# Reading mutations at a nanobody–methyltransferase interface

## The starting design

The starting design is a 120-residue nanobody (VHH) modelled against methylated-DNA--protein-cysteine methyltransferase, a DNA repair protein, from Trueperella. The target sequence may cover just one domain.

Target: MYTTYLSPIGRLIINDDGVLRGLWTEDNAPSVVSTRPATGPVATWLDAYFAGENPPVTFPVEPEGTEFQQAVWEALRDIPYGQTRTYGQLAAAVGKSLARSTSARAIGTALGKNPILIVVPCHRVVGADGTLTGYAGGLERKRALLALENAPLRS

Starting nanobody: QVQLQESGGGLVQPGGSLRLSCAASGSISGMYFLGWYRQAPGKQREQVATIDHQGIPIYADSVKGRFTISRDNAKNTVYLQMNSLKPEDTAVYYCNAFYRRSGGKRLESWGQGTQVTVSS

Predicted starting complex, target first:
């Protein structure tokens, strides 16, 4: 079921049917028509998150993707609130997890395919010099999320 | 409970300017996002301009370059400077704050709204 959430960074589109499978900014969401406001645990989580809290994720989160994509998105969930990792650091973690070589470029491609923004925290991945280089929701939103979390930012 | 009071709405000609103010009944320093939303007749409420505790703004694409949000923590007030107003900016403008509350009863506050009408 697709629902909407009116957030400080714009309207978000949520795909949740007891399991969270999608969370997008409106301009990056799949082509769906829904005016139904989000309720339940994902909406409650977003309320707390945008209020500056670090709420625990207590609902099932199941993004759909390849084995490599899933390994990348799972490694993202290990990045603590308010911290960042570089693409290279994430590549090393994923490579160790899959027992095979990977690269920062392959990581960046998988991050761009993240279907569950914010909850799967691809916004916490930055360039080696701390620069913001990409985000499916746009760099202004990435910067806002990092600022909300009091993460280190490069101007 | 923090209360929000909007002011500065009114009737203005296309191309004109208005400045909205939102005064909070208490400190806004504990509020992580403050800002403005609007609702035109028959439409869903939409985010217009928000500003975080570090002063970083986010604008809707439809207002970028024309509207400027700012906050004054000493006065517990947030402002929206609206320039180059268009008829499609006609709406009720609501102030909103997202904040943490002890006891968890409310995670946000809304003002009552102020009408902005842009017409000849």
């Amino acid at each position: 079921m697709y629902t909407t959430y009116l957030s400080p960074i714009g309207r978000l589109i949520i795909n949740d049917d007891g399991v969270l499978r999608g969370l997008w900014t409106e301009d990056n969401a799949p082509s769906v028509v829904s005016t139904r406001p989000a309720t339940g645990p994902v909406a409650t989580w977003l309320d707390a998150y945008f209020a500056g809290e670090n709420p625990p994720v207590t609902f099932p989160v199941e993004p759909e993707g390849t084995e490599f994509q899933q390994a990348v998105w799972e490694a993202l969930r290990d990045i603590p609130y308010g911290q960042t990792r570089t693409y290279g650091q994430l590549a090393a973690a994923v490579g160790k997890s899959l027992a095979r070589s990977t690269s920062a470029r392959a990581i960046g491609t998988a991050l761009g395919k993240n279907p569950i923004l914010i909850v799967v925290p691809c916004h916490r991945v930055v360039g080696a010099d701390g620069t913001l280089t990409g985000y499916a929701g746009g760099l202004e939103r990435k910067r806002a999320l990092l600022a909300l979390e009091n993460a280190p930012l490069r101007s | 409970q923090v209360q929000l009071q909007e002011s500065g709405g009114g009737l203005v000609q296309p191309g004109g300017s208005l400045r909205l103010s939102c005064a909070a009944s208490g400190s806004i320093s504990g509020m992580y996002f403050l800002g403005w939303y609007r609702q035109a007749p028959g439409k869903q409420r939409e985010q217009v301009a928000t500003i975080d505790h570090q002063g970083i703004p986010i604008y809707a694409d439809s207002v970028k370059g024309r509207f400027t949000i700012s906050r004054d923590n000493a006065k517990n007030t947030v402002y929206l400077q609206m320039n180059s107003l268009k008829p499609e900016d006609t709406a009720v403008y609501y102030c909103n704050a997202f904040y943490r509350r002890s006891g968890g009863k409310r995670l946000e506050s809304w003002g009552q709204g102020t009408q902005v009408t842009v017409s000849s």

All structures and outcomes here are computed rather than measured, with effects on binding inferred from predicted complexes. Numbering runs sequentially along each chain, not by an antibody scheme.

The nanobody sits across the target's Ser7–Gly10 loop and the helices carrying Phe50 and Leu148. The binder's Phe33 (CDR1) and Phe98 (CDR3) both rest on target Pro8 and Phe50, while its Tyr32 and Phe33 reach target Leu148. Binder Gln47 and Thr50 hydrogen-bond to the backbone of Pro8.

In CDR2, Ile58 lies against target Ile9 and Ala144, and His53 hydrogen-bonds to target Asn150. The framework also takes part: Tyr37 and Arg45 contact target Leu6, and Lys64 forms a salt bridge with target Glu140.

Each step mutates the binder and is compared with the best design so far.

## Step 1: F33Y

The modelled interface deteriorates with F33Y. This CDR1 ring still meets target Pro8, Phe50 and Leu148, so its own contacts do not explain the decline, though the added hydroxyl may be awkward among nonpolar neighbours. Elsewhere, binder Arg101 gains target Asp47, while binder Gln44 and Ile56 lose target Thr35 and Arg143. Phe33 stays.

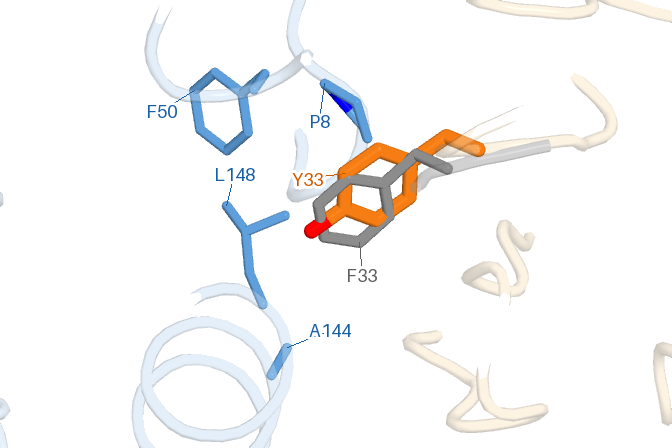
F33Y beside target Pro8, Phe50, Ala144 and Leu148, with the old side chain gray, the new one orange and target residues blue. In every panel, a dashed line is a polar contact in that particular model; some don't hold up in repeat predictions, and the text doesn't count them.

## Step 2: Y99E

Y99E leaves the modelled interface essentially unchanged. Tyrosine and glutamate alike only graze target Ala51 from CDR3, which probably explains why trading a ring for a charge matters so little. The mutation is not kept.

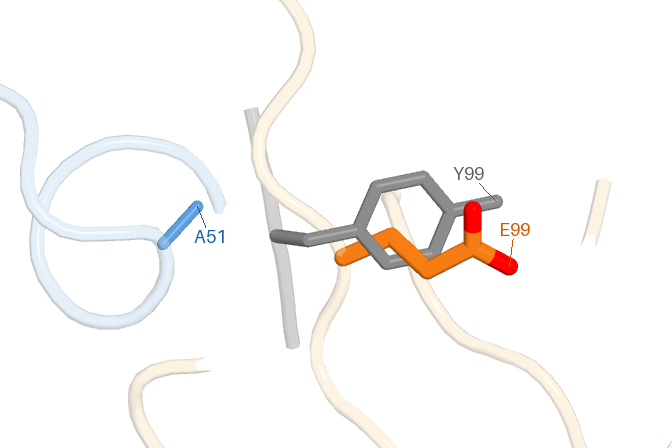
Y99E near target Ala51.

## Step 3: F33V

With F33V, the modelled interface deteriorates sharply. No reliable binding pose is predicted, so the new contacts cannot be read. Valine is nonpolar but short, and plausibly cannot span target Pro8, Phe50 and Leu148 as the ring does. It is dropped.

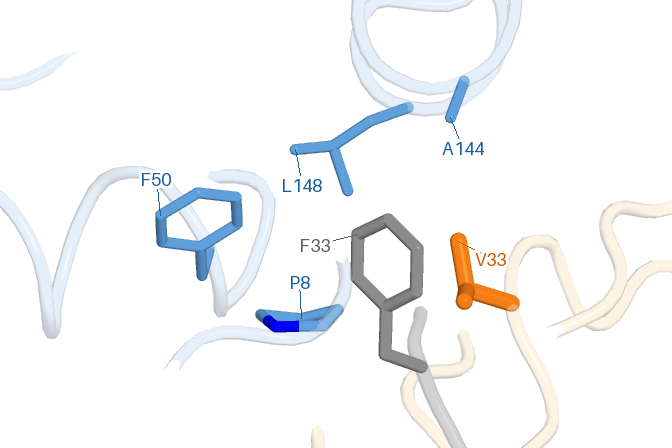
F33V with target Pro8, Phe50, Ala144 and Leu148.

## Step 4: F33R

F33R brings a large deterioration of the modelled interface. Again the nanobody finds no dependable placement. Arginine has the length that valine lacks, but burying its charge among the ring's nonpolar partners would be expected to be costly. Phe33 is retained.

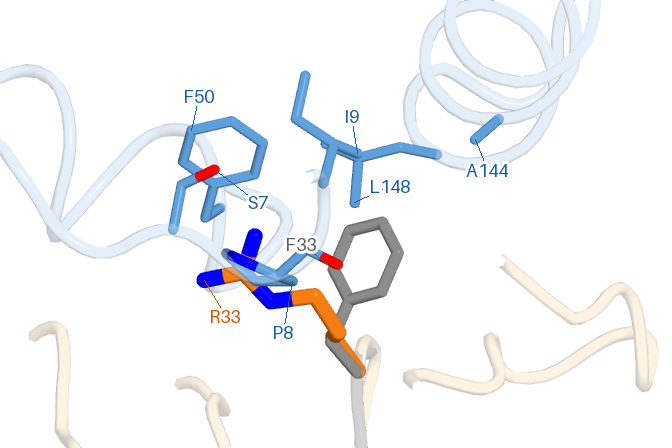
F33R laid onto the earlier design's pose, among target residues including Pro8, Phe50 and Leu148.

## Step 5: D52L

The modelled interface improves greatly with D52L. In CDR2, aspartate only brushed target Ala144 and Ala147, whereas leucine settles against Ala144 and Leu148. Binder Gln54 also gains a hydrogen bond to the backbone of target Ala147, and binder Phe98 reaches target Asp47 and Ala51.

A hydrocarbon side chain is a natural match for this nonpolar helix face, although the gain may also reflect those wider adjustments. The D52L variant becomes the best design so far.

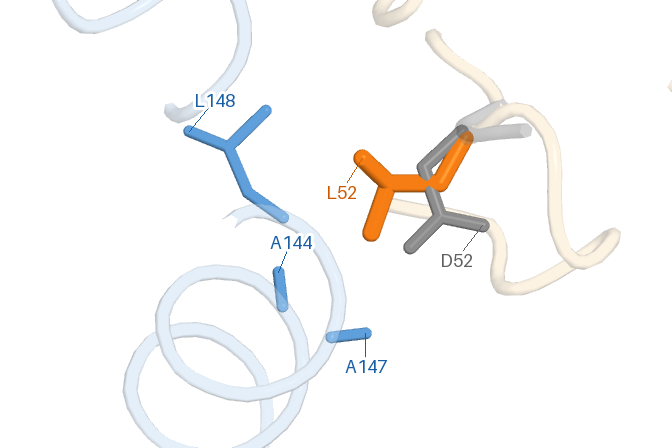
D52L beside target Ala144, Ala147 and Leu148.

## Step 6: F33Y

Made alongside Leu52, F33Y causes the modelled interface to deteriorate steeply. Tyr33 keeps target Pro8 and picks up Ser7, but gives up Phe50 and Leu148. Binder Tyr32 and Leu52 lose Leu148 too, and new contacts, such as Leu52 with Pro8, evidently do not compensate. The hydroxyl seems to unsettle the whole nonpolar cluster, and the mutation is discarded.

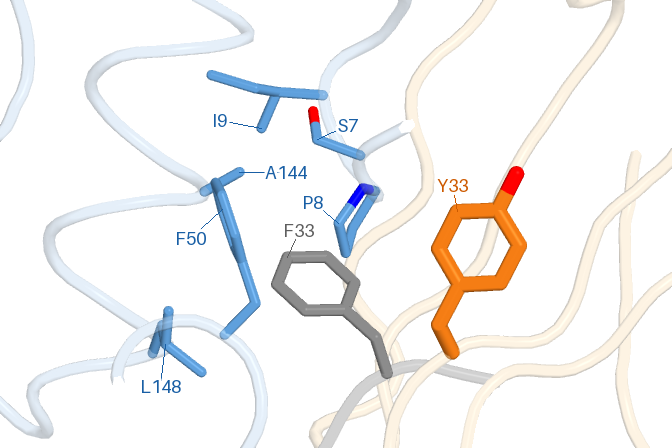
F33Y with target residues including Ser7, Pro8, Phe50 and Leu148.

## Step 7: T50I and I56V

When T50I and I56V are made together in CDR2, the modelled interface deteriorates heavily. No trustworthy pose emerges. Thr50 had rested on target Pro8 and hydrogen-bonded to its backbone, a bond that isoleucine's side chain cannot make. Ile56 had only skimmed target Arg143, Ala147 and Leu153. That makes T50I the likelier cause, but the pair cannot be separated, and neither is kept.

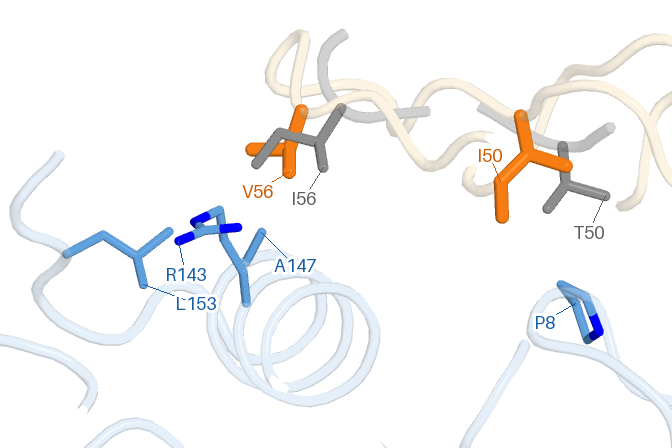
T50I and I56V with target Pro8, Arg143, Ala147 and Leu153.

## Step 8: F33Y and L107F

Pairing F33Y with L107F makes the modelled interface deteriorate markedly. Tyr33 holds target Pro8 and Phe50, but it loses Leu148, as do binder Tyr32 and Leu52. In CDR3, Leu107 had lain against target Asp47, Ala48 and Ala51, while the bulkier phenylalanine finds no stable partner. A new salt bridge from binder Arg100 to target Glu53 is not enough.

F33Y alone already does serious harm in this design, so the share due to L107F is unknown. Both are set aside.

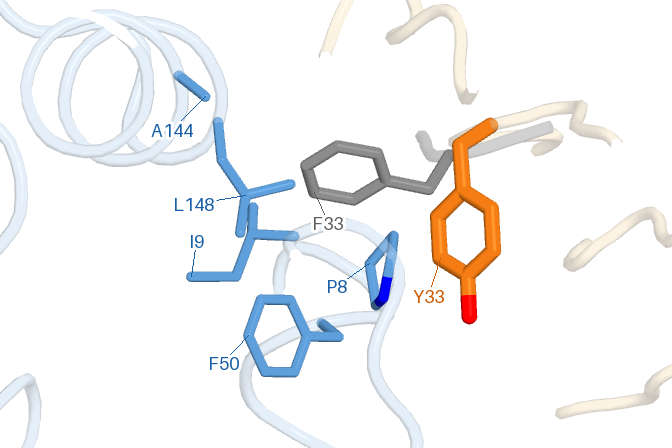
F33Y with target Pro8, Ile9, Phe50, Ala144 and Leu148.

## Step 9: I58F and R106S

The combination of I58F and R106S improves the modelled interface. In CDR2, Phe58 keeps isoleucine's contact with target Ile9 and exchanges Ala144 for Glu140 and Arg141. A flat ring can lie along the hydrocarbon stems of such charged residues.

In CDR3, Arg106 had no consistent partner, whereas the small serine touches target Ala48 and hydrogen-bonds to Glu53. Its neighbour Leu107 lets go of Ala48 and Ala51. Either mutation could account for the gain, and both join Leu52 in the best design so far.

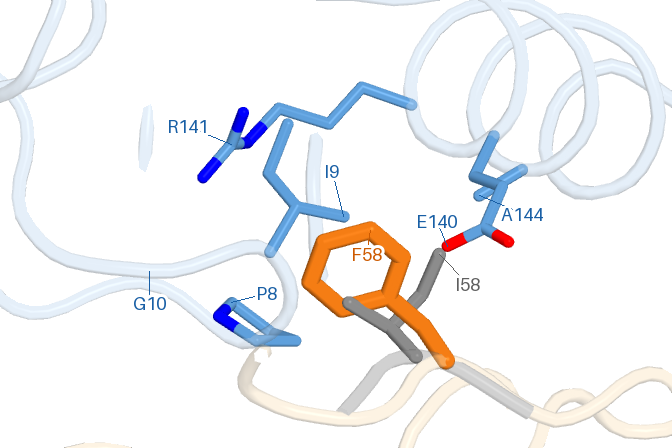
I58F with target residues including Ile9, Glu140, Arg141 and Ala144.

## Step 10: K105G

The modelled interface holds roughly level with K105G. Lysine and glycine both make only glancing contact with target Glu53 from CDR3. The binder's neighbouring Ser106 loses its contacts with target Ala48 and Glu53 at no evident cost, suggesting that this edge contributes little. Lys105 remains.

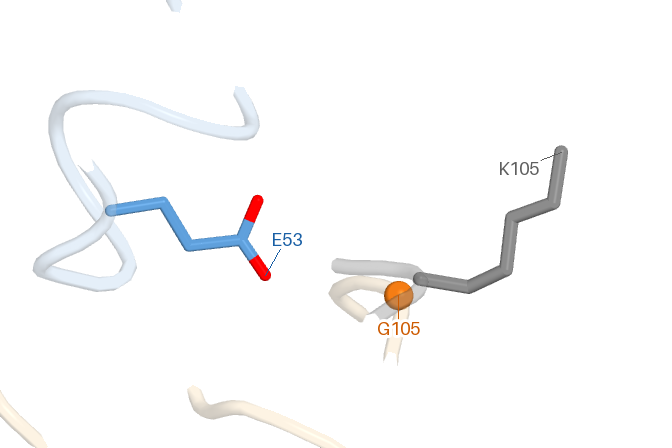
K105G near target Glu53.

## Step 11: S106G

S106G makes little difference to the modelled interface. Glycine lacks serine's hydroxyl and merely brushes target Ala48, Ala51 and Glu53, so the hydrogen bond to Glu53 appears dispensable. This does not prove that Phe58 produced the gain in step 9, since removing arginine could itself have helped. Ser106 stays.

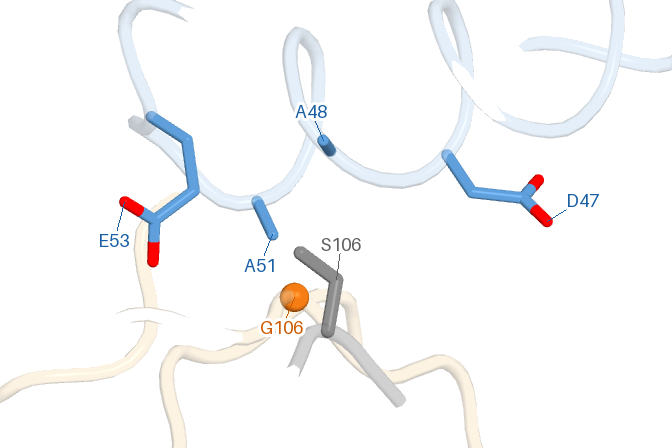
S106G with target Asp47, Ala48, Ala51 and Glu53.

## Step 12: F33Y

In the design carrying Phe58 and Ser106, the modelled interface deteriorates severely with F33Y. The ring keeps target Pro8 and Phe50 but slips off Leu148. Binder Gln44 gains a hydrogen bond to target Arg11, while binder Asp61 comes near the like-charged target Asp27. Tyrosine has now fared worse in each background, consistent with a site that has little room for a polar tip. It is not adopted.

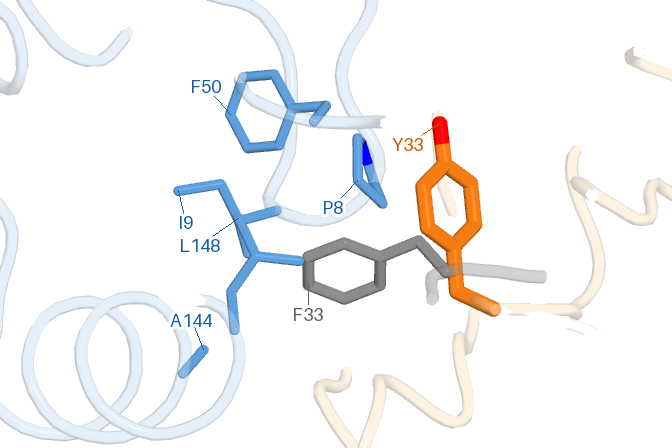
F33Y among target Pro8, Ile9, Phe50, Ala144 and Leu148.

## Step 13: F58W

A large deterioration of the modelled interface follows F58W. The prediction no longer settles on a convincing pose. Isoleucine and phenylalanine both fit beside target Ile9, so tryptophan's double ring may simply be too bulky for the space by Glu140 and Arg141. Phe58 is kept.

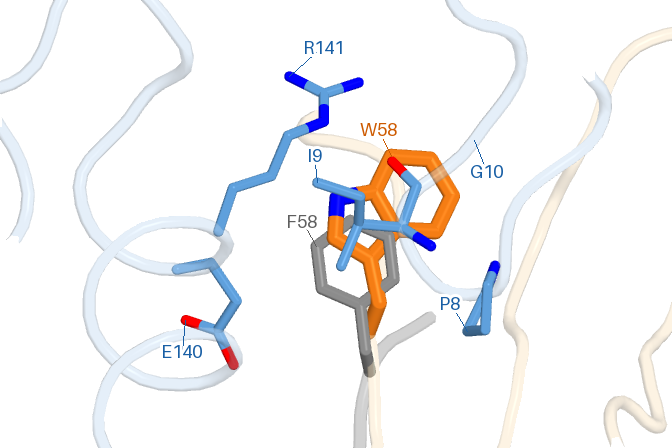
F58W with target Pro8, Ile9, Gly10, Glu140 and Arg141.

## Step 14: G104N

After G104N, the modelled interface is about the same. This CDR3 glycine scarcely reached target Glu53, and asparagine makes no lasting contact. Binder Ser106 again loses its hydrogen bond to Glu53 without apparent penalty. The mutation is not carried forward.

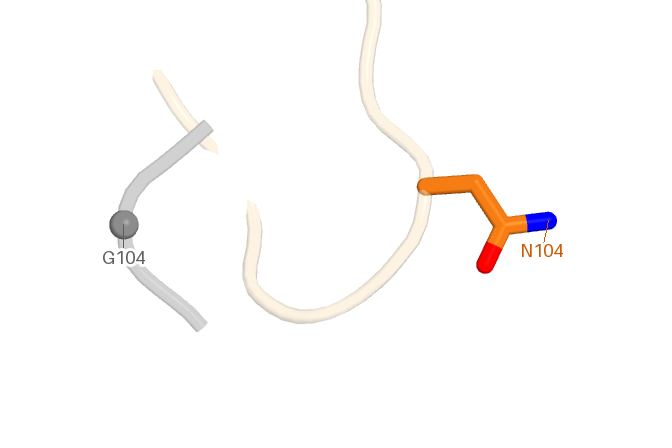
G104N, with the old binder laid onto the new pose and no target residue close enough to draw.

## Step 15: H53Q and S106Y

H53Q and S106Y together make the modelled interface deteriorate greatly. The pose shifts, and Gln53 in CDR2 fails to replace histidine's hydrogen bond to target Asn150. Tyr106 lies against target Leu6, away from serine's partners Ala48 and Glu53, while binder Tyr32 and Phe33 come off target Leu148. The lost bond, the added bulk or both could be responsible. Neither mutation is retained.

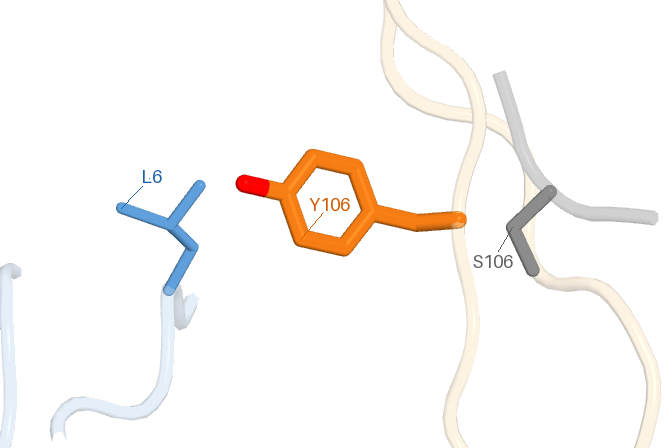
S106Y beside target Leu6, with the old binder laid onto the new pose.

## Step 16: H53F and R100Y

The modelled interface deteriorates substantially under H53F plus R100Y. The nanobody docks differently, with Phe53 giving up target Asn150 to lie on Pro8 and Leu148 and form a backbone-to-backbone hydrogen bond with Pro8. In CDR3, Tyr100 loses arginine's contact with target Glu53. The new ring may be competing for the patch that Phe33 occupied, though neither mutation is isolated. Both are dropped.

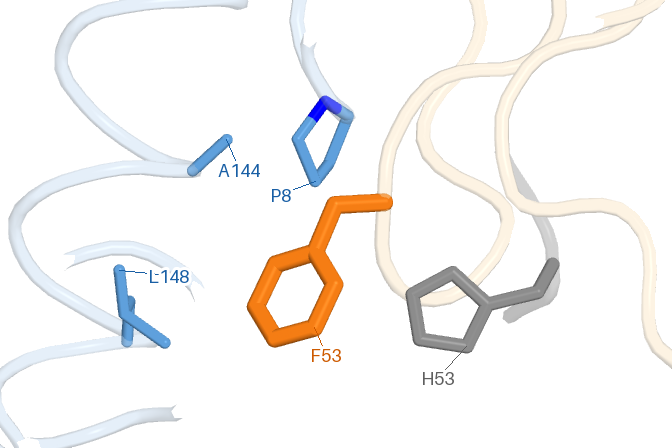
H53F with target Pro8, Ala144 and Leu148, the old binder laid onto the new pose.

## Step 17: L52D

The reversion L52D leaves the modelled interface much as it was. Leucine's packing against target Ala144 and Leu148 gives way to faint contact with Ala147 and Leu148, and binder Gln54 no longer rests on Ala147.

These contacts do not explain why a position so influential in step 5 matters so little now. Perhaps Phe58 and Ser106 steady the pose enough to make leucine redundant. A mutation's value can depend on its background. Leu52 stays.

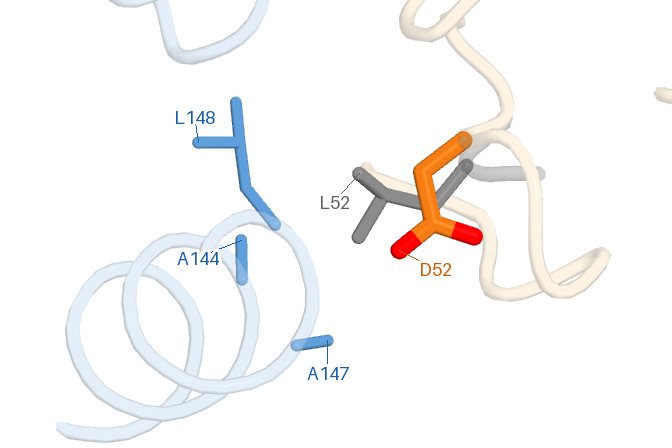
L52D beside target Ala144, Ala147 and Leu148.

## Step 18: F33L and R106 restored by S106R

Combining F33L with S106R, the modelled interface deteriorates sharply. The pose shifts, and Leu33 keeps only target Pro8, losing Phe50 and Leu148. Arg106 leaves serine's partners and hydrogen-bonds to target Tyr5 and the Leu6 backbone, also contacting Asp47. Binder Tyr32 loses target Leu148, and binder Tyr37 loses Leu6.

Earlier designs tolerated Arg106, so suspicion falls on the missing ring, although F33L is not tested alone. Neither mutation is kept.

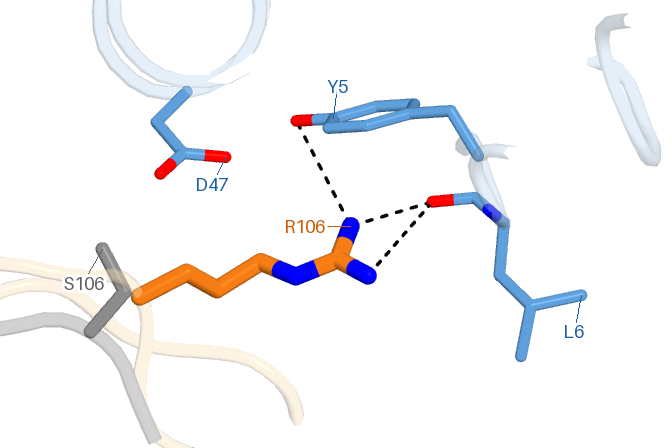
S106R with target Tyr5, Leu6 and Asp47, the old binder laid onto the new pose.

## The best design

The best design overall comes from step 9 and carries D52L, I58F and R106S. Its modelled interface is much improved over the start and is predicted with confidence.

Final nanobody: QVQLQESGGGLVQPGGSLRLSCAASGSISGMYFLGWYRQAPGKQREQVATILHQGIPFYADSVKGRFTISRDNAKNTVYLQMNSLKPEDTAVYYCNAFYRRSGGKSLESWGQGTQVTVSS

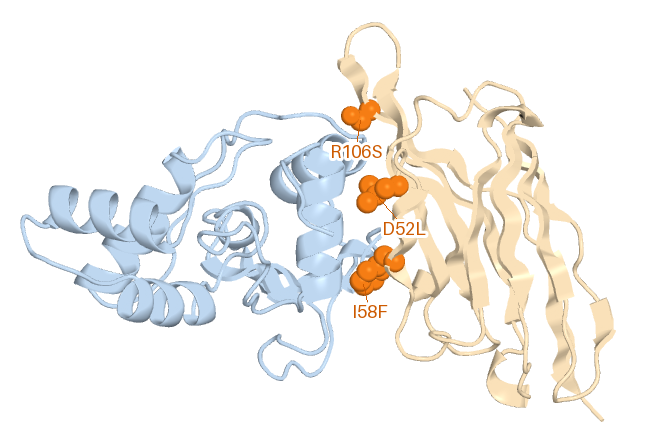
The final complex, with the target pale blue, the binder pale orange and side chains that differ from the start as orange spheres.

## What this target wants from a binder

The predictions favor close nonpolar packing over target Pro8, Phe50 and Leu148. Binder Phe33 is the clearest requirement, flanked by Tyr32 and Phe98, whose roles are inferred from contacts alone. Tyrosine, valine and arginine at binder position 33 all fare worse, as does leucine in a double mutant. Losing contact with target Leu148 is a recurring warning sign.

Along the target's Glu140–Leu148 helix, the models favor moderately sized hydrophobic side chains. Leucine suits binder position 52, although its advantage fades in the final background. Phenylalanine fits position 58, while tryptophan should be avoided.

Binder Thr50 and His53, which hydrogen-bond to the target's Pro8 backbone and Asn150, look worth preserving, though both were changed only in pairs. The framework contacts with target Leu6, Arg11 and Glu140 persist but were not tested directly.

CDR3 positions 99, 104 and 105 tolerate the substitutions tried. At binder position 106, serine and glycine do about equally well, while larger replacements for serine appear only in poorer double mutants. Overall, the predictions favor protecting the nonpolar centre over adding polar contacts at the rim.